The target is ribosome hibernation promoting factor from Gammaproteobacteria: MQISVSGHHVQVTEAIEQYIHKKLGRLEKHFQPILSSQVVLTVDRNRQKAESTIHISGVEVFAEAESDNLYASIDKMSKKLDRKIIELKRKWVSKRHQGRQHNSE

The starting binder is an antibody Fv: VH: QVQLVQSGAEVKKPGASVKVSCKGSGYTFTDYSMHWVRQAPGQRLEWIGEIFPTRGYARYNQKFKGRVTLTVDISASTAYMELSSLRSEDTAVYYCARFDYDLFAMDIWGQGTLVTVSS VL: DVVMTQSPLSLPVTPGEPASISCRSSQSLLGFFGILFLNWYLQKPGQSPQLLIYGGDGLASGVPDRFSGSGSGTDFTLKISRVEAEDVGVYYCMQVFGYSATFGQGTKVEIK

Here is the predicted structure of the unmutated complex.
């Protein structure tokens, strides 16, 4: 997985990058292939927000979280991505049972 | 009817750039990613990259790093591939193909655009 | 990059006979939810590629049931139970598991 991290009003330190790689790397252990992720960190007066878009071939999965602690926001964001990927399984199983290949004619 | 219609053939000199268009119709353009694939004469298919229309995110075959740019115009339901610093080995037919994530496959292909690079 | 190796590269066939094409990947293409990230395409003479098989064994819309796909992990097979004249062309396997998608060399099927 290729990961890019950018910040709005926050310096993206090595420690932050390493934490993001650790959390998203855990997703990749359970959900291959994950091709890339774009992580955007935003810090303002009352909010520390983490957003991520992950790419699987042909699909984007987005999650965000905010709290008063940026590391906690990254953790929550990662857990939401995990849950959203699991939810995609249900949709894919359902669509394949409907015989989607006949509807493309 | 789902269709991808590409721009016409191009003849270019080495060092020039080319921009190929791919217009989608009959489907919701933003629900699918767009892949680009080329085929040089007598050669296998070669993947160039993929673009996701909603955010404009693109990923590229490393072979083309720095020379290819994928873009979209959502309002025109059109994807573009621009290849710069053309060389004679870039002579190929260039295809766009819609990627259906339900299949994890390119289910609809454009008709192809011949790009000829000659001095 | 994931290397895709097809065999044979040339396959002369007699109409009505079966045909089999092999594809091997340099790494497993088995992903989440048990999905095989392997597709088969046919490029008929003078045409764009068309999807035949998705997910290793799924038959694409409009494709006759004389075509079938199988495989697991790194070894994949496309079979045609009875070849017809319209089946001539170049068959490609393609992986969409790695960061860069890659194709096999192609197998040219022609009537002998």
């Amino acid at each position: 997985m290729q990961i890019s991290v950018s910040g709005h009003h926050v310096q993206v330190t090595e420690a932050i990058e390493q934490y993001i790689h650790k959390k998203l790397g855990r997703l990749e252990k359970h959900f291959q292939p994950i091709l890339s992720s774009q992580v955007v960190l935003t810090v303002d007066r009352n909010r520390q927000k983490a957003e991520s878009t992950i790419h699987i071939s042909g699909v984007e999965v987005f999650a965000e979280a905010e709290s008063d602690n940026l590391y906690a926001s990254i953790d929550k964001m990662s857990k939401k991505l995990d849950r959203k990927i699991i939810e995609l399984k249900r949709k894919w199983v359902s669509k394949r049972h409907q015989g989607r290949q006949h509807n493309s004619e | 009817q789902v269709q991808l219609v590409q721009s016409g053939a191009e003849v270019k000199k080495p060092g020039a750039s080319v921009k190929v268009s791919c217009k989608g119709s009959g489907y919701t353009f933003t629900d699918y990613s767009m892949h680009w694939v080329r085929q040089a004469p007598g050669q296998r298919l070669e993947w160039i990259g993929e673009i996701f229309p909603t955010r404009g995110y693109a990923r590229y075959n490393q072979k083309f790093k720095g020379r290819v740019t994928l873009t979209v115009d959502i309002s025109a339901s059109t994807a573009y591939m621009e290849l710069s610093s053309l060389r004679s080995e870039d002579t190929a037919v260039y295809y766009c193909a819609r990627f259906d994530y339900d299949l994890f496959a390119m289910d609809i292909w454009g008709q192809g655009t011949l790009v000829t690079v000659s001095s | 990059d994931v290397v895709m190796t097809q065999s044979p590269l040339s396959l002369p066939v007699t109409p009505g006979e079966p045909a089999s094409i092999s594809c091997r990947s340099s790494q497993s293409l088995l992903g989440f939810f048990g999905i095989l990230f392997l597709n088969w395409y046919l490029q008929k003479p003078g045409q764009s590629p068309q999807l035949l098989i998705y997910g290793g064994d799924g038959l694409a819309s409009g494709v006759p049931d004389r075509f079938s796909g199988s495989g697991s992990g790194t070894d994949f097979t496309l079979k045609i139970s009875r070849v017809e004249a319209e089946d001539v062309g170049v068959y490609y396997c393609m992986q969409v598991f790695g960061y860069s998608a890659t194709f096999g060399q192609g197998t040219k099927v022609e009537i002998k």

Antibody residues carry a VH or VL label and are numbered sequentially along each chain; unlabelled residues belong to the target. Nothing here is measured in a lab: structures and binding outcomes alike are computed.

The site spans strands, loops and a helix. VH CDR2 lies against His55 and Glu60, while VH CDR3 reaches from the Ser57–Gly58 turn to helical Trp92. Aromatic side chains from VL surround the loop at Pro33. Each round mutates the parent sequence, meaning the best design so far.

Q: In round 1, should VL phenylalanine 33 to leucine with VL serine 100 to threonine bind worse than the parent sequence?

A: No, predicted binding is about the same, and the parent stays. The smaller leucine keeps Lys89 and Trp92 but trades Leu88 for Val93 as the pose shifts, suggesting that this patch accepts either hydrophobic side chain. VL position 100 makes no lasting contact either way.

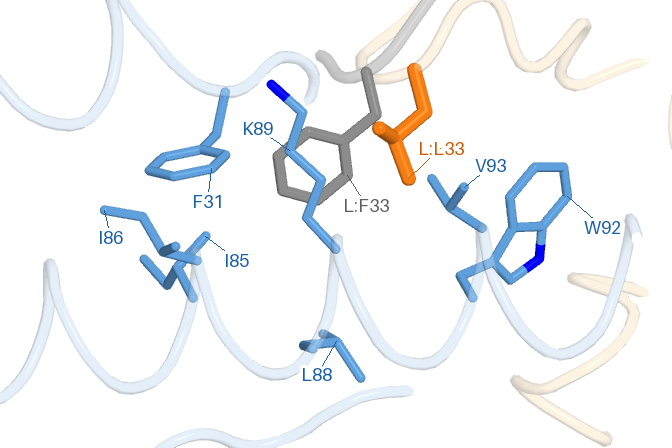
VL phenylalanine 33 to leucine near Lys89 and Trp92, with the old side chain gray, the new orange and target residues blue. Here and below, any dashes link polar atoms that lie close in one sampled model; the description keeps to bonds found in a majority of the models.

Q: Could VH serine 33 to glycine with VL leucine 59 to phenylalanine cost the binder some grip?

A: Yes, the predicted grip loosens sharply. In the parent, VH Ser33 only grazes Gly58 and VL Leu59 has no stable partner. The variant cannot be placed reliably on the target, so contacts cannot explain the loss.

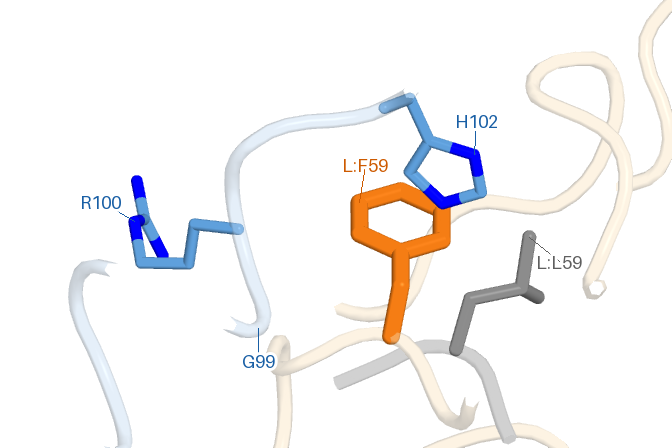
VL leucine 59 to phenylalanine, near Gly99, Arg100 and His102.

Q: Does VH aspartate 100 to asparagine with VL leucine 59 to threonine reduce affinity?

A: No, predicted affinity holds, and the parent stays. Neither position engages the target steadily, before or after. VH Tyr101 and VH Phe104 lose their contacts with the turn at no apparent cost.

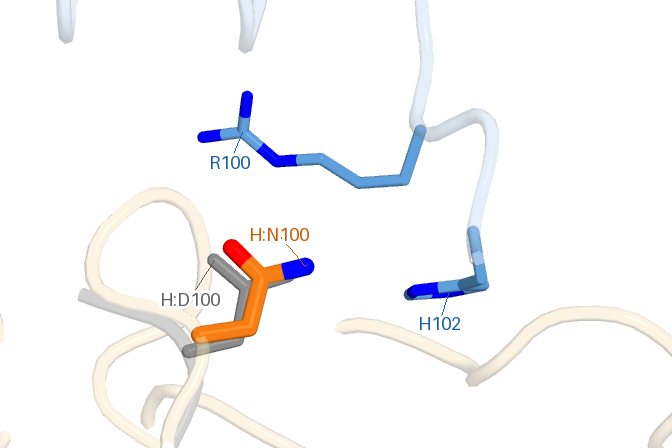
VH aspartate 100 to asparagine, near Arg100 and His102.

Q: Should we expect weaker binding from VL serine 61 to threonine with VL glycine 98 to glutamine?

A: No, predicted binding is much the same, and neither mutation is kept. VL position 61 gives up a faint touch on Ser104 and Glu105, while VL Gln98 merely brushes Leu35, as the glycine does.

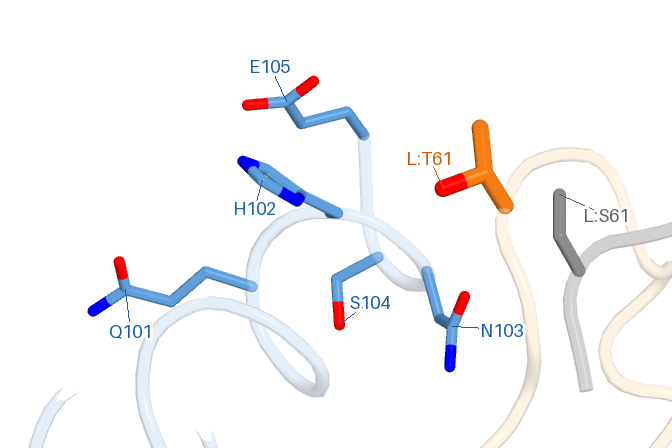
VL serine 61 to threonine, near Asn103, Ser104 and Glu105.

Q: Round 5 combines VH tyrosine 57 to phenylalanine, VH phenylalanine 104 to leucine, VL aspartate 57 to serine and VL valine 96 to threonine. Could that loosen the grip?

A: No, the modelled grip tightens, and all four enter the parent sequence. Lacking a hydroxyl, VH Phe57 loses hydrogen bonds to Ser36 and Gln38 but still rests on Gln38 and His55. VH Leu104 keeps Trp92 and releases Ser57, which VL Thr96 now presses against. VL Ser57 has no steady partner, while VH Leu103 and VL Tyr54 pick up Arg96. Less bulk beside the turn may help the loops settle, though no single mutation can take the credit.

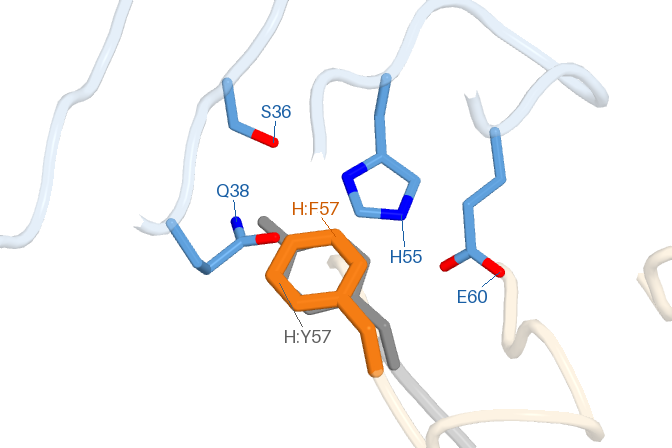
VH tyrosine 57 to phenylalanine, near Ser36, Gln38 and His55.

Q: Does VL leucine 36 to isoleucine with VL serine 100 to proline lower affinity?

A: No, computed affinity is about level, so the parent stands. Neither position holds the target directly. Elsewhere, VH Ser33 replaces VH Glu50 in hydrogen bonding to the Gly58 backbone, and VL Phe37 replaces VL Thr96 against Ser57, apparently an even trade.

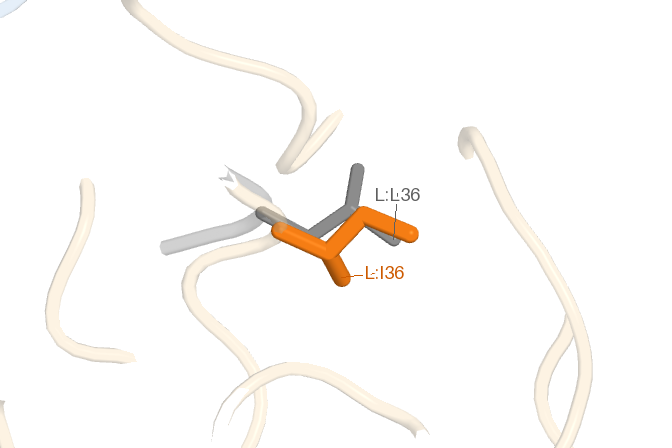
VL leucine 36 to isoleucine, with no target residue close enough to draw.

Q: Should a variant with VH phenylalanine 57 to tyrosine, VL serine 57 to aspartate, VL threonine 96 to isoleucine and VL alanine 101 to arginine bind worse?

A: Yes, it is predicted to bind worse than the parent. The tyrosine regains its bond to Ser36, the aspartate forms salt bridges with Arg96 and Arg100, and the isoleucine and arginine both meet Ser57. However, VH Glu50 lets go of the turn and VH Asp102 loses its backbone bond to Arg96. Crowding at the turn may outweigh the new polar contacts.

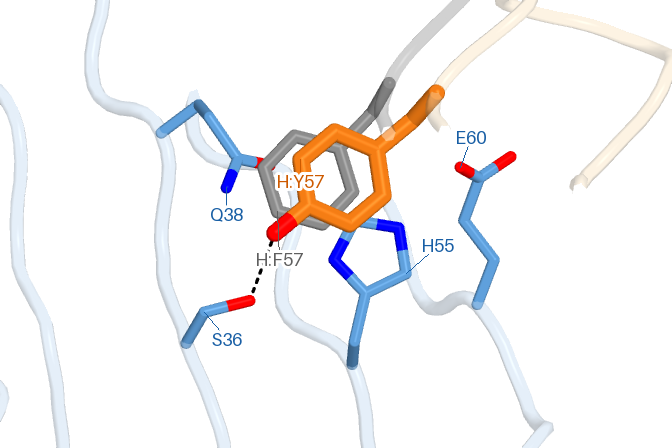
VH phenylalanine 57 to tyrosine, near Ser36, Gln38 and His55.

Q: Could VH phenylalanine 99 to valine with VL alanine 101 to leucine weaken the binder's hold?

A: No, the predicted hold strengthens, and both join the parent sequence. The phenylalanine covers Ser57 and Gly58, whereas valine meets only Gly58, now joined there by VH Ser33. The new leucine just reaches Ser57. Several neighboring contacts disappear, so the benefit may come from a better distribution of bulk around the turn.

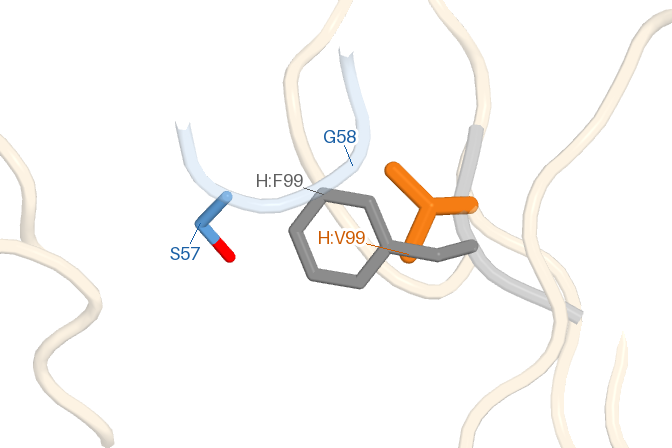
VH phenylalanine 99 to valine, near Ser57 and Gly58.

Q: In round 9, does VH glutamate 50 to glutamine with VH phenylalanine 57 to proline reduce affinity?

A: Yes, predicted affinity falls. Glutamine keeps the Gly58 backbone bond and adds one to Glu60. Proline retains Gln38 but loses His55, and VH Phe52 comes away from His55 and Gly58. Losing aromatic cover over the strand plausibly costs more than the new hydrogen bonds return.

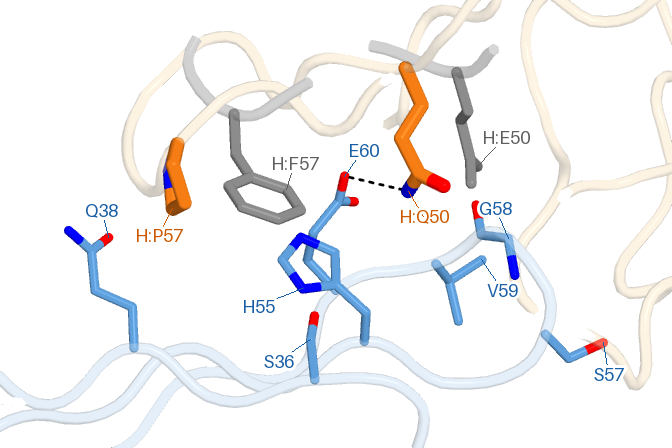
VH glutamate 50 to glutamine and VH phenylalanine 57 to proline, near Gln38, His55, Gly58 and Glu60.

Q: Should VH arginine 55 to tyrosine with VH leucine 104 to phenylalanine bind less well than the parent sequence?

A: Yes, predicted binding is far worse. The arginine lies against Glu60 and Phe62 and pairs with the glutamate's charge, while neutral tyrosine hardly reaches either. VH Phe104 keeps Trp92 and adds Ser57 and Val59, but VL contacts with Lys95 and Arg100 are lost. Either mutation could be responsible.

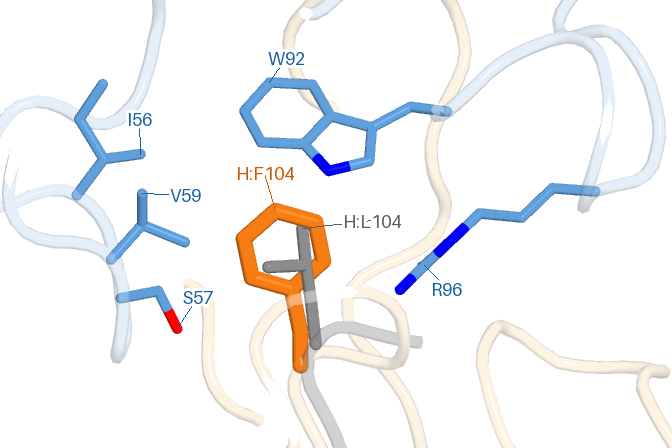
VH leucine 104 to phenylalanine, near Ser57, Val59 and Trp92.

Q: Could VH glutamate 50 to aspartate with VH arginine 55 to tyrosine cost some grip?

A: Yes, the computed grip is much looser. No dependable bound structure emerges, so any explanation is tentative. The shorter aspartate may fall short of the Gly58 backbone, and tyrosine cannot supply the salt bridge to Glu60.

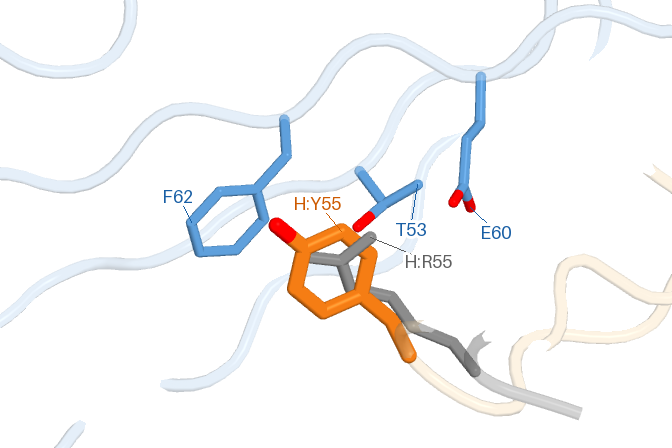
VH arginine 55 to tyrosine, near Thr53, Glu60 and Phe62.

Q: Does VH arginine 55 to tyrosine lower affinity when paired with VH leucine 103 to aspartate?

A: Yes, modelled affinity drops. Tyrosine touches Glu60 but loses the salt bridge and Phe62. VH Asp103 keeps the backbone bond to Arg96 and turns packing against Lys95 into a salt bridge, while VH Asp102 pairs with Lys91. Acids suit this basic helix, which may be why the loss is milder than in the other rounds with VH Tyr55.

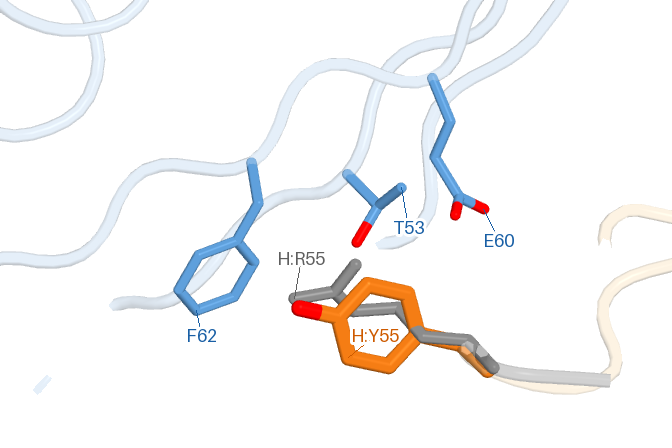
VH arginine 55 to tyrosine, beside Thr53, Glu60 and Phe62.

Q: Should we expect worse binding from VH leucine 104 to tyrosine with VL serine 57 to asparagine?

A: Yes, the prediction is far worse. Asparagine preserves the hydrogen bond and packing that the parent's serine now makes with Arg100, so suspicion falls on the tyrosine. It leaves Trp92 for Ser57 and Gly58, while VH Ser33 and VH Val99 lose Gly58, as though the large ring displaces them.

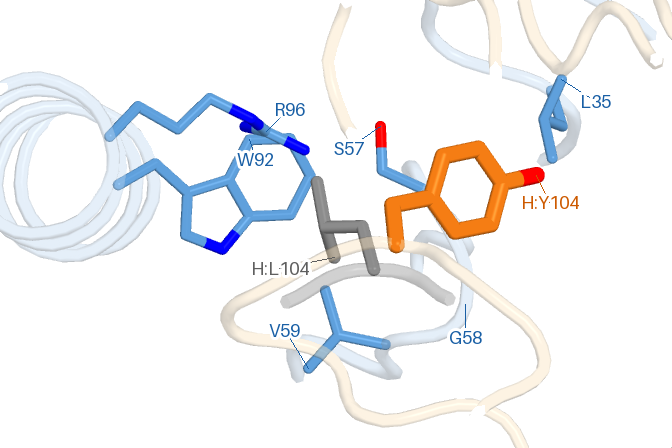
VH leucine 104 to tyrosine, near Ser57, Gly58 and Trp92.

Q: Could VH valine 99 to phenylalanine with VH leucine 104 to phenylalanine loosen the hold?

A: Yes, the predicted hold weakens greatly. Both restored rings add contact with Ser57, yet VH Ser33 and VH Glu50 lose Gly58, and VH Leu103 slips off Lys95. Extra bulk at the turn again seems to come at the neighbors' expense.

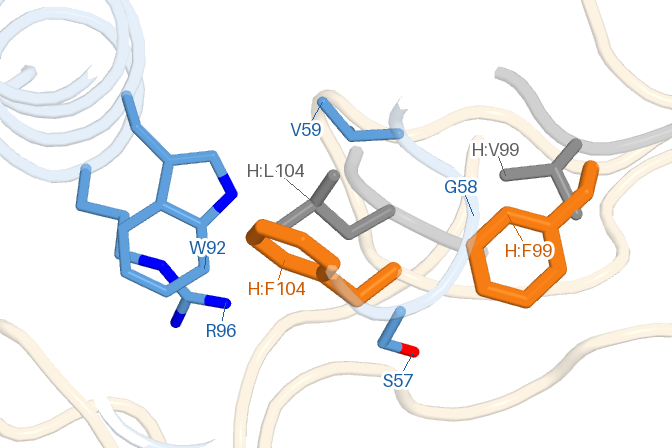
VH valine 99 and VH leucine 104, each to phenylalanine, near Ser57, Gly58 and Trp92.

Q: Round 15 brings VH serine 33 to threonine, VH arginine 55 to lysine, VH leucine 103 to phenylalanine and VH leucine 104 to isoleucine. Do they reduce affinity?

A: Yes, predicted affinity falls steeply. Threonine adds a bond to the Gly58 backbone, phenylalanine preserves the Lys95 and Arg96 contacts, and isoleucine meets Ser57 as well as Trp92. The clearest loss is at the lysine, which misses Glu60 and only skims Thr53 and Phe62. Arginine's reach and flat tip may matter beyond its charge, although four simultaneous mutations leave that uncertain.

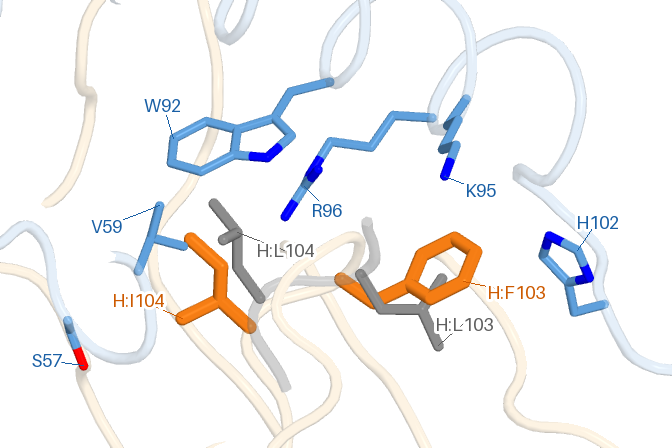
VH leucine 104 to isoleucine and VH leucine 103 to phenylalanine, near Trp92, Lys95 and Arg96.

Q: Should VH tyrosine 101 to lysine with VL serine 100 to proline bind worse than the parent?

A: No, it is predicted to bind better and becomes the parent sequence. Lysine keeps the backbone bond to Trp92 while giving up the ring's contacts with Val59 and Leu88. The proline has no steady target partner. VH Ser33 takes over the Gly58 bond from VH Glu50, and VH Leu104 and VL Phe37 gain Ser57. The same proline is part of the neutral pair in round 6, which hints at a role for lysine without isolating it.

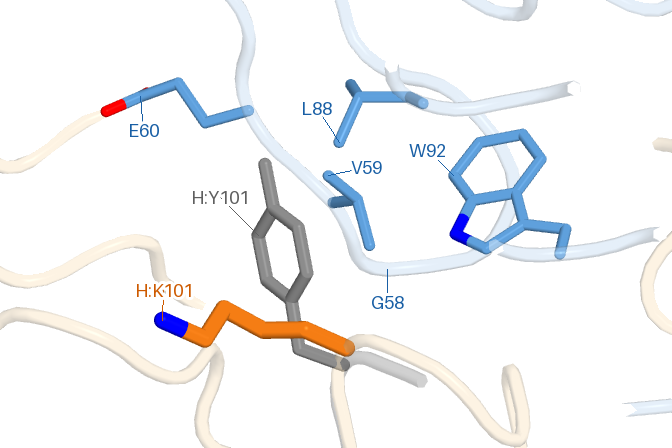
VH tyrosine 101 to lysine, near Val59, Leu88 and Trp92.

Q: Could VH lysine 101 to valine with VL phenylalanine 97 to serine cost the binder grip?

A: Yes, the modelled grip slackens a great deal. Valine retains the Trp92 backbone bond and adds Val59, while the small serine keeps Pro33 but loses Gln32. The missing aromatic surface, the missing charge or both could account for it.

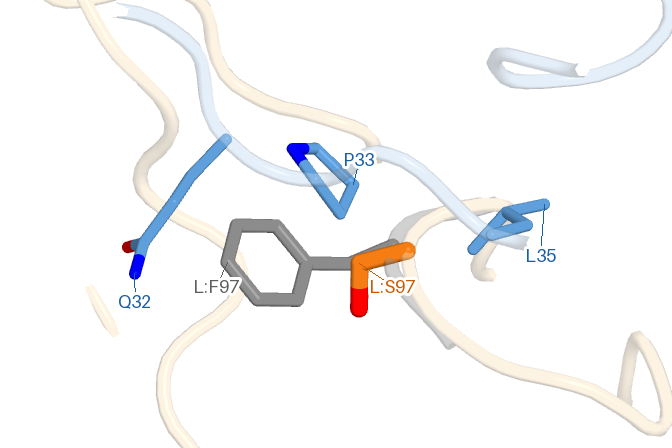
VL phenylalanine 97 to serine, near Gln32, Pro33 and Leu35.

Q: Does VH threonine 54 to lysine with VL threonine 96 to tyrosine reduce affinity?

A: Yes, computed affinity is far lower. Lysine, like the threonine it replaces, only brushes Glu60. VL Thr96 already hydrogen bonds to Ser57, and tyrosine engages that residue more extensively. However, VH Val99 and VH Leu104 lose the turn, and VL Phe32 loses its backbone bond to Gln32. Crowding is a plausible cause.

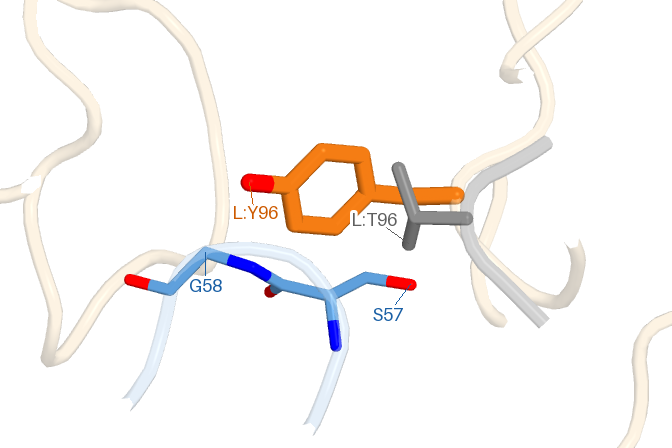
VL threonine 96 to tyrosine, near Ser57 and Gly58.

The best design overall carries the mutations of rounds 5, 8 and 16, and is predicted to bind far better than the start: VH: QVQLVQSGAEVKKPGASVKVSCKGSGYTFTDYSMHWVRQAPGQRLEWIGEIFPTRGFARYNQKFKGRVTLTVDISASTAYMELSSLRSEDTAVYYCARVDKDLLAMDIWGQGTLVTVSS VL: DVVMTQSPLSLPVTPGEPASISCRSSQSLLGFFGILFLNWYLQKPGQSPQLLIYGGSGLASGVPDRFSGSGSGTDFTLKISRVEAEDVGVYYCMQTFGYPLTFGQGTKVEIK

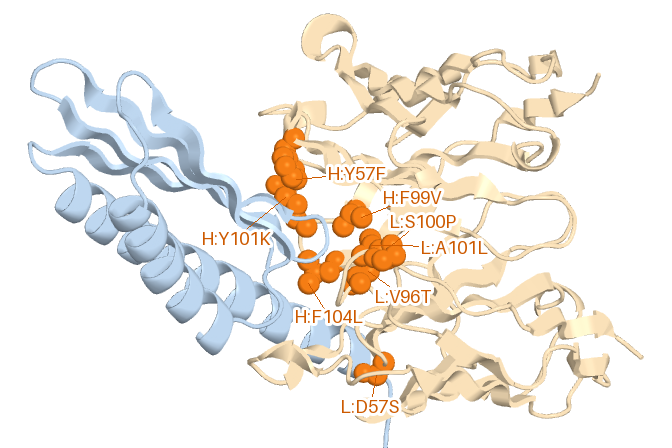
The final complex, with the target pale blue, the binder pale orange and side chains that differ from the start as orange spheres.

Because the mutations come in groups, what this target wants at any one position remains an inference. Around the Ser57–Gly58 turn, the predictions favor modest side chains: small polar ones at VH Ser33 and VL Thr96, and aliphatic ones at VH Val99 and VH Leu104, the latter also reaching Trp92.

On the strands, they favor keeping aromatic VH Phe52 and VH Phe57 over His55, with VH Arg55 against Glu60 and Phe62. The rings of VL Phe32, VL Phe37 and VL Phe97 cover the loop from Phe31 to Pro33. Along the helix, VH Lys101, VH Asp102 and VH Leu103 supply backbone hydrogen bonds, the aspartate pairs with Lys91, and VL Tyr54 rests on Lys95 and Arg96.

The predictions disfavor designs that put large rings at VH 99, VH 104 or VL 96, replace VH Arg55 even with lysine, or strip the ring from VH 57 or VL 97. Above all, they warn against adding a contact at the turn if it pushes neighboring residues off the target.